Designing a nanobody against a PH domain from Chloropicon primus

The target is a PDK1-type PH domain-containing protein from Chloropicon primus, possibly just one domain of the full protein. The site of interest spans a helix, neighbouring strands and nearby loops.

Target sequence: MAHSAGSEYLKGVLEDGEAVVRFGEVTKRKAGIATGAFTCQKRLLVLTSKPRLLYFCVDSKVFKGELDEVVTCYKKTETKFVVKTTKKERIFETGEDTGDQSADAWCTQIRFDFAGTEHYGSRY

Starting nanobody: EVQLVESGGGLVQAGGSLRLFCAASGFTISNYILAWLRQAPGKRREWVALINDKGKAYYADSVKDRFTISRDNAKNTVSLQMNSLKPEDTAIYFCARDDGSVRVLWGQGTQVTVSS

Structure prediction before any mutation:
Amino acid sequence: MAHSAGSEYLKGVLEDGEAVVRFGEVTKRKAGIATGAFTCQKRLLVLTSKPRLLYFCVDSKVFKGELDEVVTCYKKTETKFVVKTTKKERIFETGEDTGDQSADAWCTQIRFDFAGTEHYGSRY
Amino acid sequence: EVQLVESGGGLVQAGGSLRLFCAASGFTISNYILAWLRQAPGKRREWVALINDKGKAYYADSVKDRFTISRDNAKNTVSLQMNSLKPEDTAIYFCARDDGSVRVLWGQGTQVTVSS
Repeated sequence: MAHSAGSEYLKGVLEDGEAVVRFGEVTKRKAGIATGAFTCQKRLLVLTSKPRLLYFCVDSKVFKGELDEVVTCYKKTETKFVVKTTKKERIFETGEDTGDQSADAWCTQIRFDFAGTEHYGSRY
Repeated sequence: EVQLVESGGGLVQAGGSLRLFCAASGFTISNYILAWLRQAPGKRREWVALINDKGKAYYADSVKDRFTISRDNAKNTVSLQMNSLKPEDTAIYFCARDDGSVRVLWGQGTQVTVSS
């Protein structure tokens, strides 16, 4: 089945020849805000062929940013994985029983894709 | 010495089936996440399937319902049953161990070629 409806919000964000490898909804915890324990926000997380990790607001489809300079990814719990960059760590939460969108699947895919890039995986 | 060795690759016609095996030596697989990845000529390596240390399996969308990953802790092996093969499945298939660190242990790979 074609997923063409999911590509409209990617216009102007993807580079020429850049393809989507994986996408799914995650909940992002906002690190470093101690007074707002409920600063979790839903995101559409997109892994591309470059590779890049991009995230969008789920409801508005607005591009929110890219996770630059990924160093590693590790599973924190069955429903949480951490992406560590050179500047900070970000915690993403999946739902329960999310199949191929699980924390295991996300974390393993990210590790393999970033470790295998031709731009040097000296971080491995 | 710690290593992974893939086998079972070969030439098969479209619509056919093939079973790959990955034998681990120098360590016991039971506490590790094991995965299959593949790399077609001129393309980036892509994730195909994984089986976690609790035995739960996950698949890339492109192979879901056609491929099955399984582990045999008694034989210290992991396998990939590939059914309904397509020419786009042509690639070198690698077995990998993910131990939660930045380092991933790779096998040498086994060639799978699917003719139309």

Residues are numbered sequentially along each chain, not by an antibody scheme. All structures and binding changes here come from computer prediction, with nothing measured at the bench. Each design mutates the baseline, the best sequence so far, and is compared with it. The starting nanobody has no reliable placement on the target, so its contacts are unknown.

What does A96V do, putting a branched side chain at the base of the binder's CDR3 loop? Prediction: binding is impaired. Valine adds bulk, but the design has no dependable pose to explain the result.

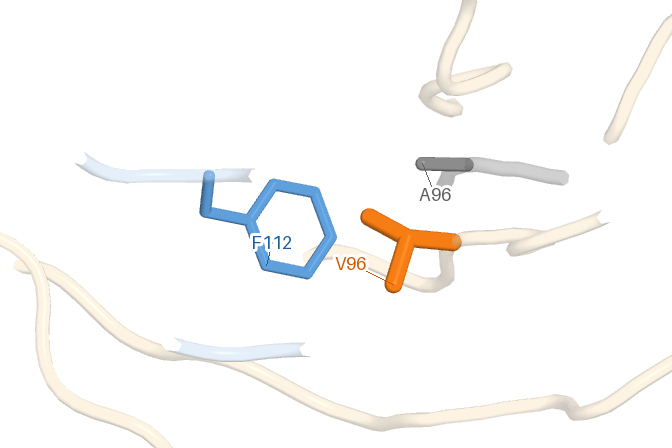
A96V near target Phe112, with the old side chain gray, the new one orange and target residues blue. In every panel, a dashed line is a polar contact in that particular model; the discussion ignores those that don't recur across predictions.

How about K54S+V102Y+V104I, which removes a positive charge from CDR2 and enlarges two CDR3 valines? Prediction: the combination impairs binding. Placement stays uncertain, and no single mutation can be blamed.

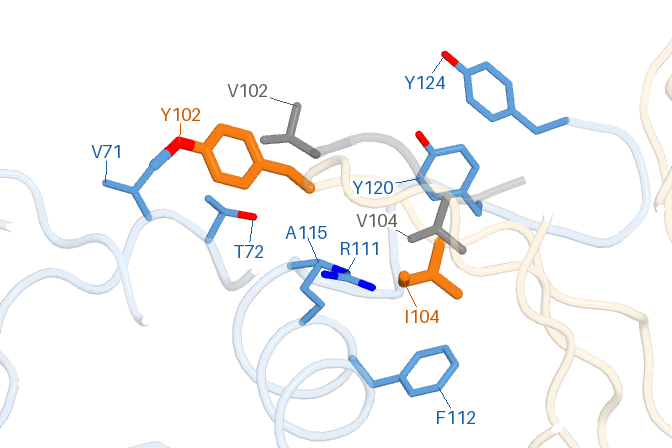
V102Y+V104I with target residues including Thr72, Arg111 and Phe112.

What follows from Y58F+G100V, which takes a hydroxyl off CDR2 and replaces a flexible CDR3 glycine? Prediction: weaker binding. Valine restricts the backbone more than glycine, though there are no trustworthy contacts to show whether that matters.

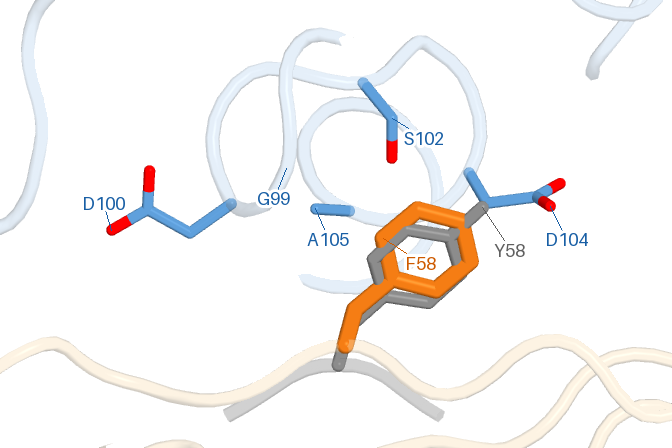
Y58F with target residues including Ser102, Asp104 and Ala105.

What if D98K+V104G reverses a charge in CDR3 and strips away a hydrophobic side chain? Prediction: this pair impairs binding. The nanobody's position is still unresolved, and so is the cause.

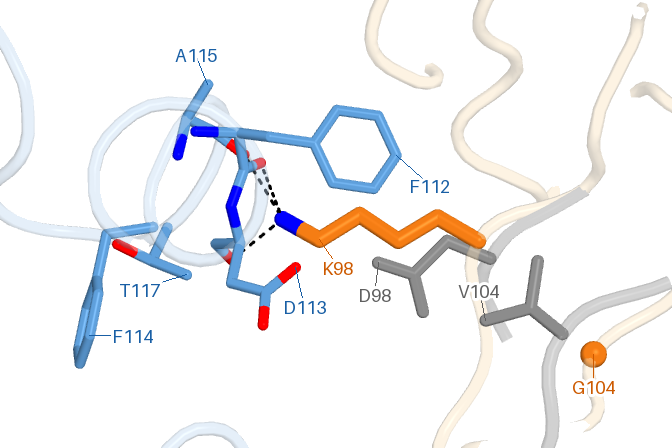
D98K+V104G near target Phe112 and Asp113, with the old binder overlaid on the new pose.

Does it matter if S101G removes a small polar side chain from CDR3? Prediction: binding suffers. A looser loop could be responsible, but the structure is too uncertain to say.

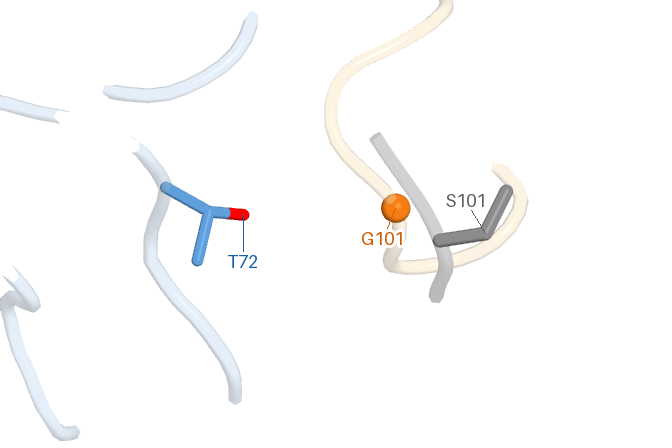
S101G beside target Thr72.

How does V102D fare, exchanging a hydrophobic CDR3 residue for an acid? Prediction: it impairs binding. Aspartate is costly to bury without a partner, although no credible pose shows whether it is buried here.

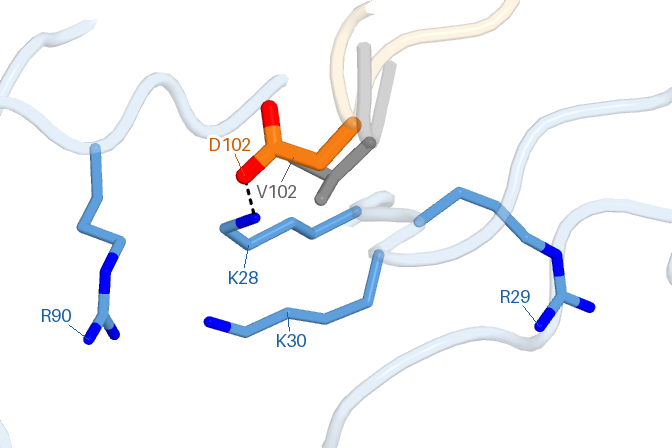
V102D near target Lys28, Arg29, Lys30 and Arg90, with the old binder overlaid on the new pose.

What about Y58D+D98H, adding an acid to CDR2 while removing one from CDR3? Prediction: binding falls below the baseline. The complex remains ill defined and offers no explanation.

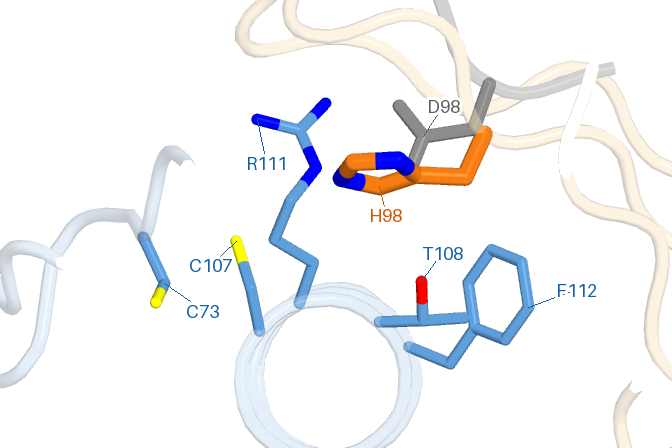
D98H with target residues including Thr108, Arg111 and Phe112.

What happens when I33N turns a hydrophobic CDR1 position polar? Prediction: binding is impaired. The mutation stands alone, yet the role of the isoleucine cannot be read without a settled pose.

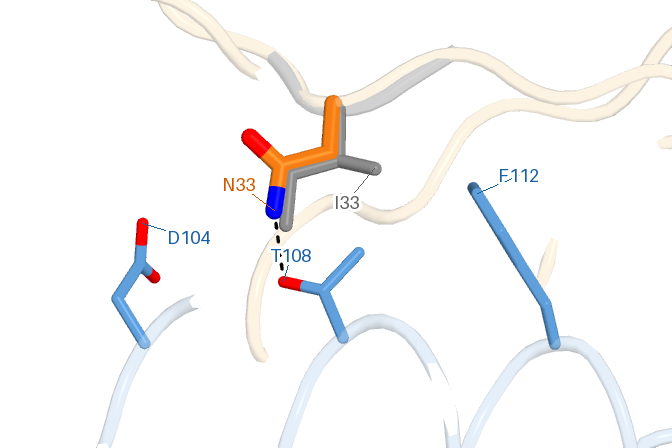
I33N near target Asp104, Thr108 and Phe112, with the old binder overlaid on the new pose.

And I33Q+N52S+S101R, with an amide in CDR1, a smaller polar residue in CDR2 and a long cation in CDR3? Prediction: together they impair binding, for reasons the uncertain structure cannot reveal. The starting sequence is still the baseline.

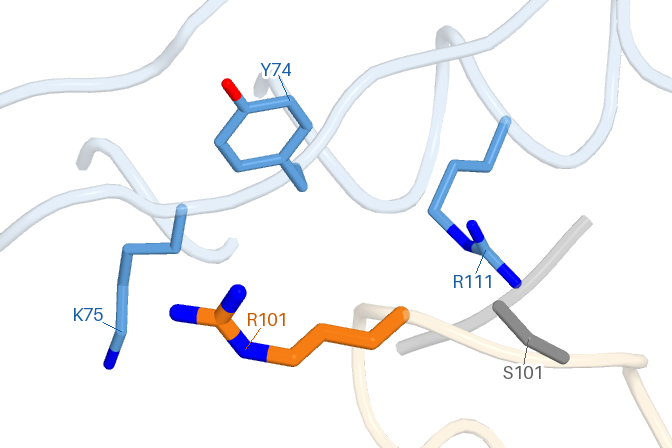
S101R with target Tyr74, Lys75 and Arg111.

What comes of V102M+V104I, which lengthens two CDR3 valines while keeping them hydrophobic? Prediction: binding improves, and this design becomes the baseline.

The nanobody now takes a well-defined position. Its Met102 lies against target Val71, Thr72, Arg111, Phe114 and Ala115, while its Ile104 meets target Phe112. Flexible methionine plausibly fills the space between strand and helix, with isoleucine covering the aromatic ring. Neither earns the credit alone, and V104I has already appeared in a design that lost.

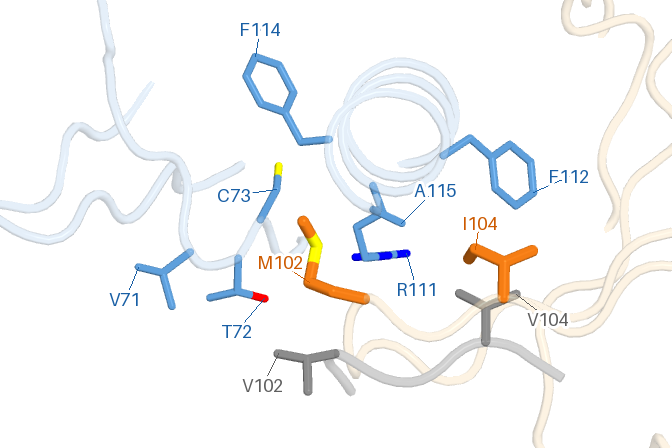
V102M+V104I with target residues including Val71, Thr72, Arg111 and Phe112.

What does N52F+M102Y do? In the baseline, CDR2's Asn52 hydrogen-bonds to target Asp104, and binder Met102 sits between the target's strand and helix. Prediction: binding is impaired, so both mutations are dropped. The pose becomes unreliable again. Two rigid rings may be hard to fit into this arrangement, but their effects cannot be separated.

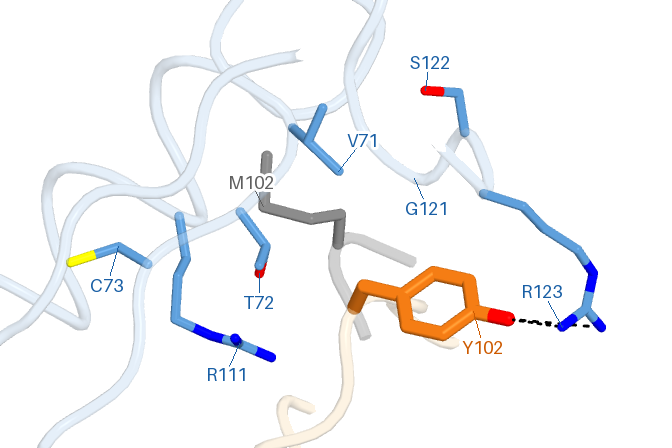
M102Y with target residues including Val71, Thr72 and Gly121.

How does L50P+S101R+M102Y compare? CDR2's Leu50 touches target Asp104, Ala105 and Thr108, binder Ser101 has no consistent partner, and Met102 reaches from target Val71 across to Ala115. Prediction: the trio improves binding and is carried forward.

The nanobody shifts on the target. Its Pro50 touches only Thr108, while its Arg101 rests on target Tyr74 and makes a backbone hydrogen bond to Thr72. Binder Tyr102 contacts target Val71, Thr72 and Gly121 and hydrogen-bonds to Lys84. Elsewhere, binder Trp47 moves from target Asp100 and Ala105 to Gln109, and binder Tyr58 now hydrogen-bonds to target Ser102 and touches Ala105. A better hold on the strand may explain the gain. Both CDR3 mutations have featured in losing designs, so their value probably depends on their company.

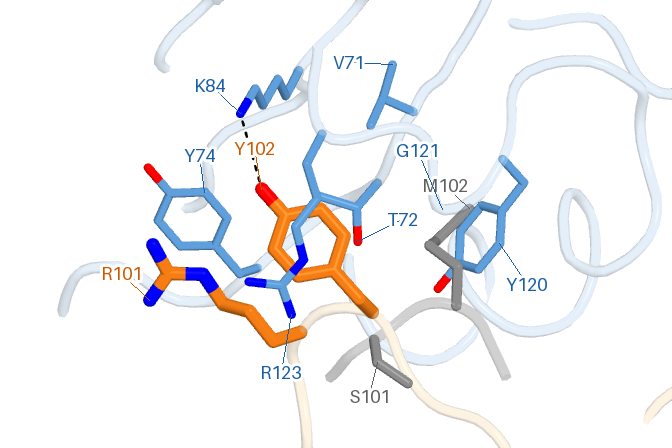
M102Y+S101R with target residues including Thr72, Tyr74, Lys84 and Gly121.

What does N52F do alone on this baseline, where binder Asn52 still hydrogen-bonds to target Asp104? Prediction: it improves binding, and Phe52 is kept.

The ring trades that bond for packing against target Asp104 and Thr108. Binder Trp47 gains a hydrogen bond to Thr108 and contact with Phe112, and binder Tyr59 adds a backbone hydrogen bond to target Asp100. A broad, flat side chain may seat the nanobody better on the helix. The same mutation lost when paired with M102Y before the pose shifted, which suggests that context matters.

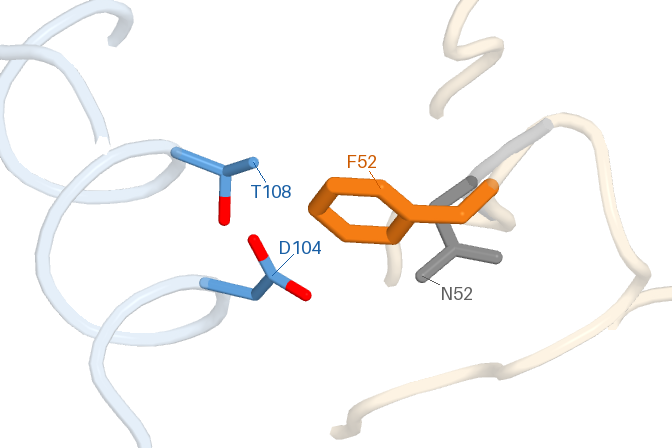
N52F beside target Asp104 and Thr108.

What about G100R+R101K in CDR3? Binder Gly100 only grazes target Cys73, Tyr74 and Arg111, while Arg101 lies on Tyr74 and makes backbone hydrogen bonds to target Thr72 and Tyr120. Prediction: the pair impairs binding, and the baseline stands.

The new Arg100 makes little more contact than glycine. Lys101 keeps the backbone bonds but loses the packing on Tyr74, perhaps because lysine lacks the flat guanidinium group that lets arginine lie against a ring.

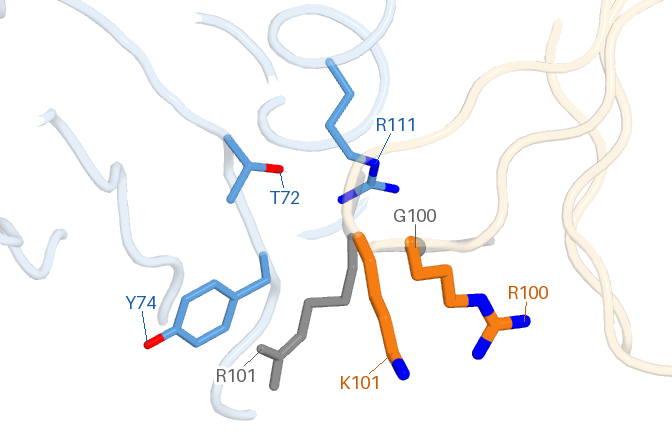
G100R+R101K with target Thr72, Tyr74 and Arg111.

What is the effect of A57I+Y102I+R103N? Binder Ala57 in CDR2 and Arg103 in CDR3 have no lasting contacts, whereas Tyr102 touches target Val71, Thr72 and Gly121 and bonds to Lys84. Prediction: binding improves, and all three mutations join the baseline.

Binder Ile102 nestles against target Thr72, Tyr120 and Gly121, with a backbone hydrogen bond to Tyr120, and binder Gly100 gains one to target Arg111. There are apparent costs: binder Trp47 loses its Thr108 bond and Phe112 contact, Tyr58 leaves target Gly99, and binder Asp61 approaches the similarly charged target Asp100. The smaller side chain may let the CDR3 backbone settle closer. Ile57 and Asn103 do not engage the target steadily, but could contribute indirectly.

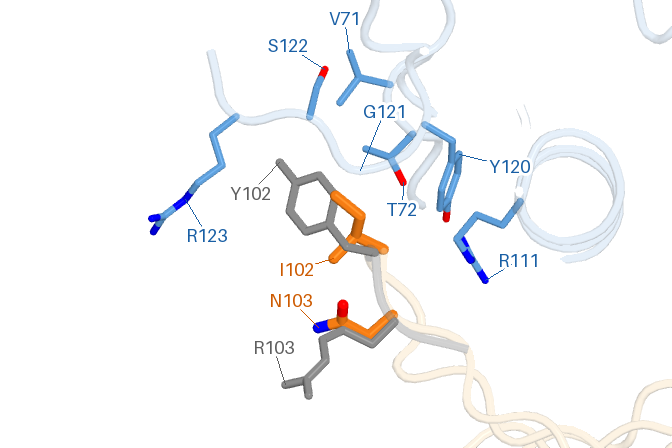
Y102I+R103N with target residues including Thr72, Arg111, Tyr120 and Gly121.

How does Y58I+G100A+R101E fare? Binder Tyr58 touches target Asp100, Asp104 and Ala105 and hydrogen-bonds to Ser102. In CDR3, Gly100 bonds to target Arg111, and Arg101 engages Thr72 and Tyr74. Prediction: binding is impaired, and the design is set aside.

Ile58 loses Ser102 and Asp104, Ala100 loses the Arg111 bond, and Glu101 keeps its backbone bond but leaves Tyr74. Binder Lys56 picks up target Ser102, while binder Arg44 swaps its bond to target Ser49 for contact with Val21. These replacements apparently fall short, though any of the mutations could be responsible.

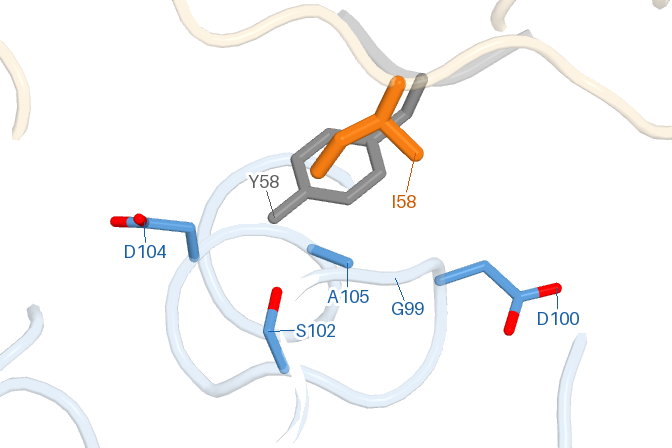
Y58I with target residues including Asp100, Ser102, Asp104 and Ala105.

What happens with R101G alone, given that binder Arg101 rests on target Tyr74 and has a backbone bond to Thr72? Prediction: binding is greatly impaired, so arginine stays.

Glycine retains the Thr72 bond but not the Tyr74 packing. Its neighbours let go too: Gly100 loses its bond to target Arg111, and Ile102 loses both its bond and its packing with target Tyr120. The arginine side chain therefore seems to brace this whole stretch of CDR3.

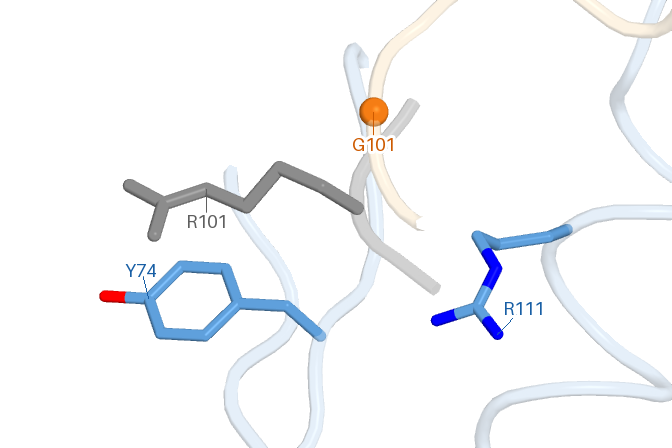
R101G near target Tyr74 and Arg111.

What does G100N+I104V change? Binder Gly100 bonds through its backbone to target Arg111, and binder Ile104 lies against Arg111 and Phe112. Prediction: a large loss of binding, and neither mutation is kept.

Asn100 still hydrogen-bonds to Arg111, but the shorter Val104 now touches target Phe112 and Ala115. Binder Arg101 comes off Tyr74, although Tyr58 regains target Gly99. A side chain at position 100 may distort the loop, or valine may fill its space less well.

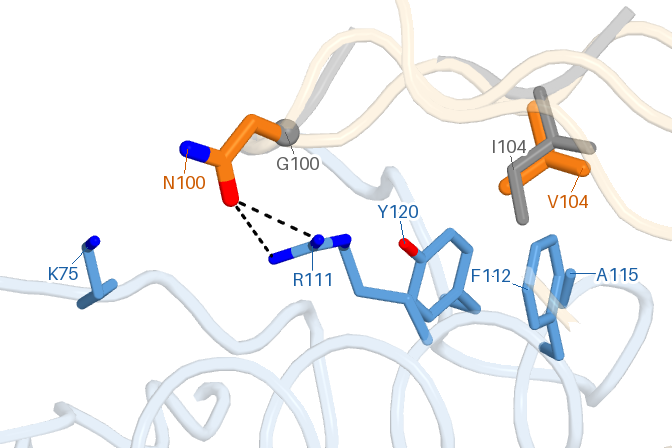
G100N+I104V with target residues including Arg111, Phe112 and Ala115.

What if F52L replaces the CDR2 ring that touches target Asp104 with a branched aliphatic side chain? Prediction: it impairs binding, so phenylalanine remains.

Leu52 contacts target Asp104, Ala105 and Thr108, and binder Lys54 gains a salt bridge to target Glu78. However, binder Asp53 moves close to target Asp104. Repulsion between those acids may outweigh the gains, so added contacts need not mean a better design.

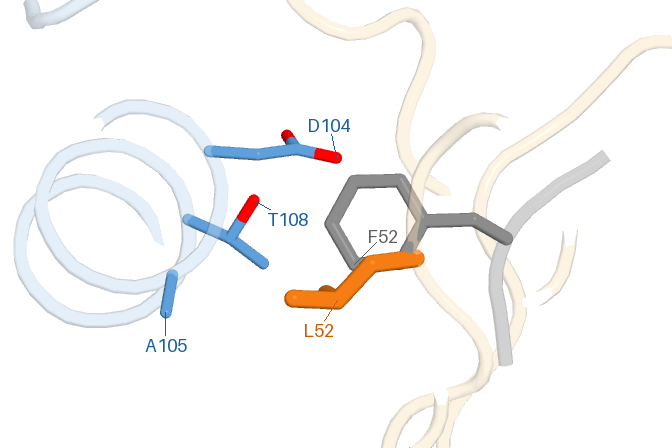
F52L with target Asp104, Ala105 and Thr108.

The best design overall is the baseline reached with A57I+Y102I+R103N. Relative to the start it carries L50P+N52F+A57I+S101R+V102I+R103N+V104I, has a confidently modelled interface and is predicted to bind far better.

Final sequence: EVQLVESGGGLVQAGGSLRLFCAASGFTISNYILAWLRQAPGKRREWVAPIFDKGKIYYADSVKDRFTISRDNAKNTVSLQMNSLKPEDTAIYFCARDDGRINILWGQGTQVTVSS

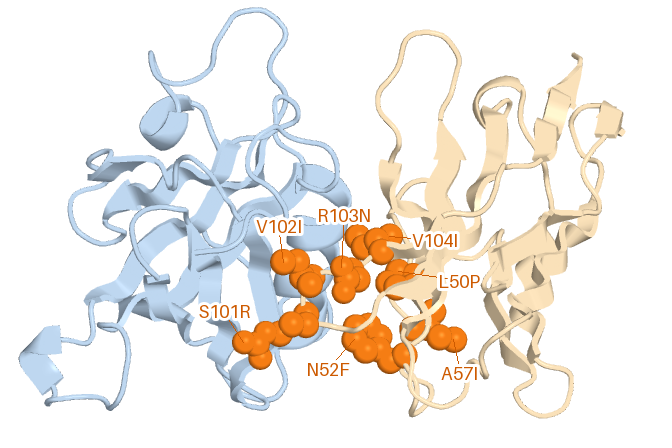
The final complex, with the target pale blue, the binder pale orange and side chains that differ from the start as orange spheres.

The predictions favor a binder that covers the target's helix and reaches the adjacent strand with CDR3. Target Phe112 is surrounded by the binder's hydrophobic Ala35, Leu37, Ala96, Ile104 and Trp106. Binder Trp47, Pro50, Phe52 and Tyr58 line the helix, with phenylalanine preferred over asparagine or leucine at 52 in this pose. Salt bridges join binder Asp98 to target Arg111 and binder Arg44 to target Asp113.

Within CDR3, they favor glycine at 100, arginine at 101 to lie on target Tyr74, and isoleucines at 102 and 104, though only the arginine's value is isolated by a single mutation. They argue against adding a side chain at 100, putting an acid at 102, shortening 104 or bringing a binder acid close to target Asp104. Above all, they favor keeping the contact between binder Arg101 and target Tyr74, which disappears in both of the largest predicted losses.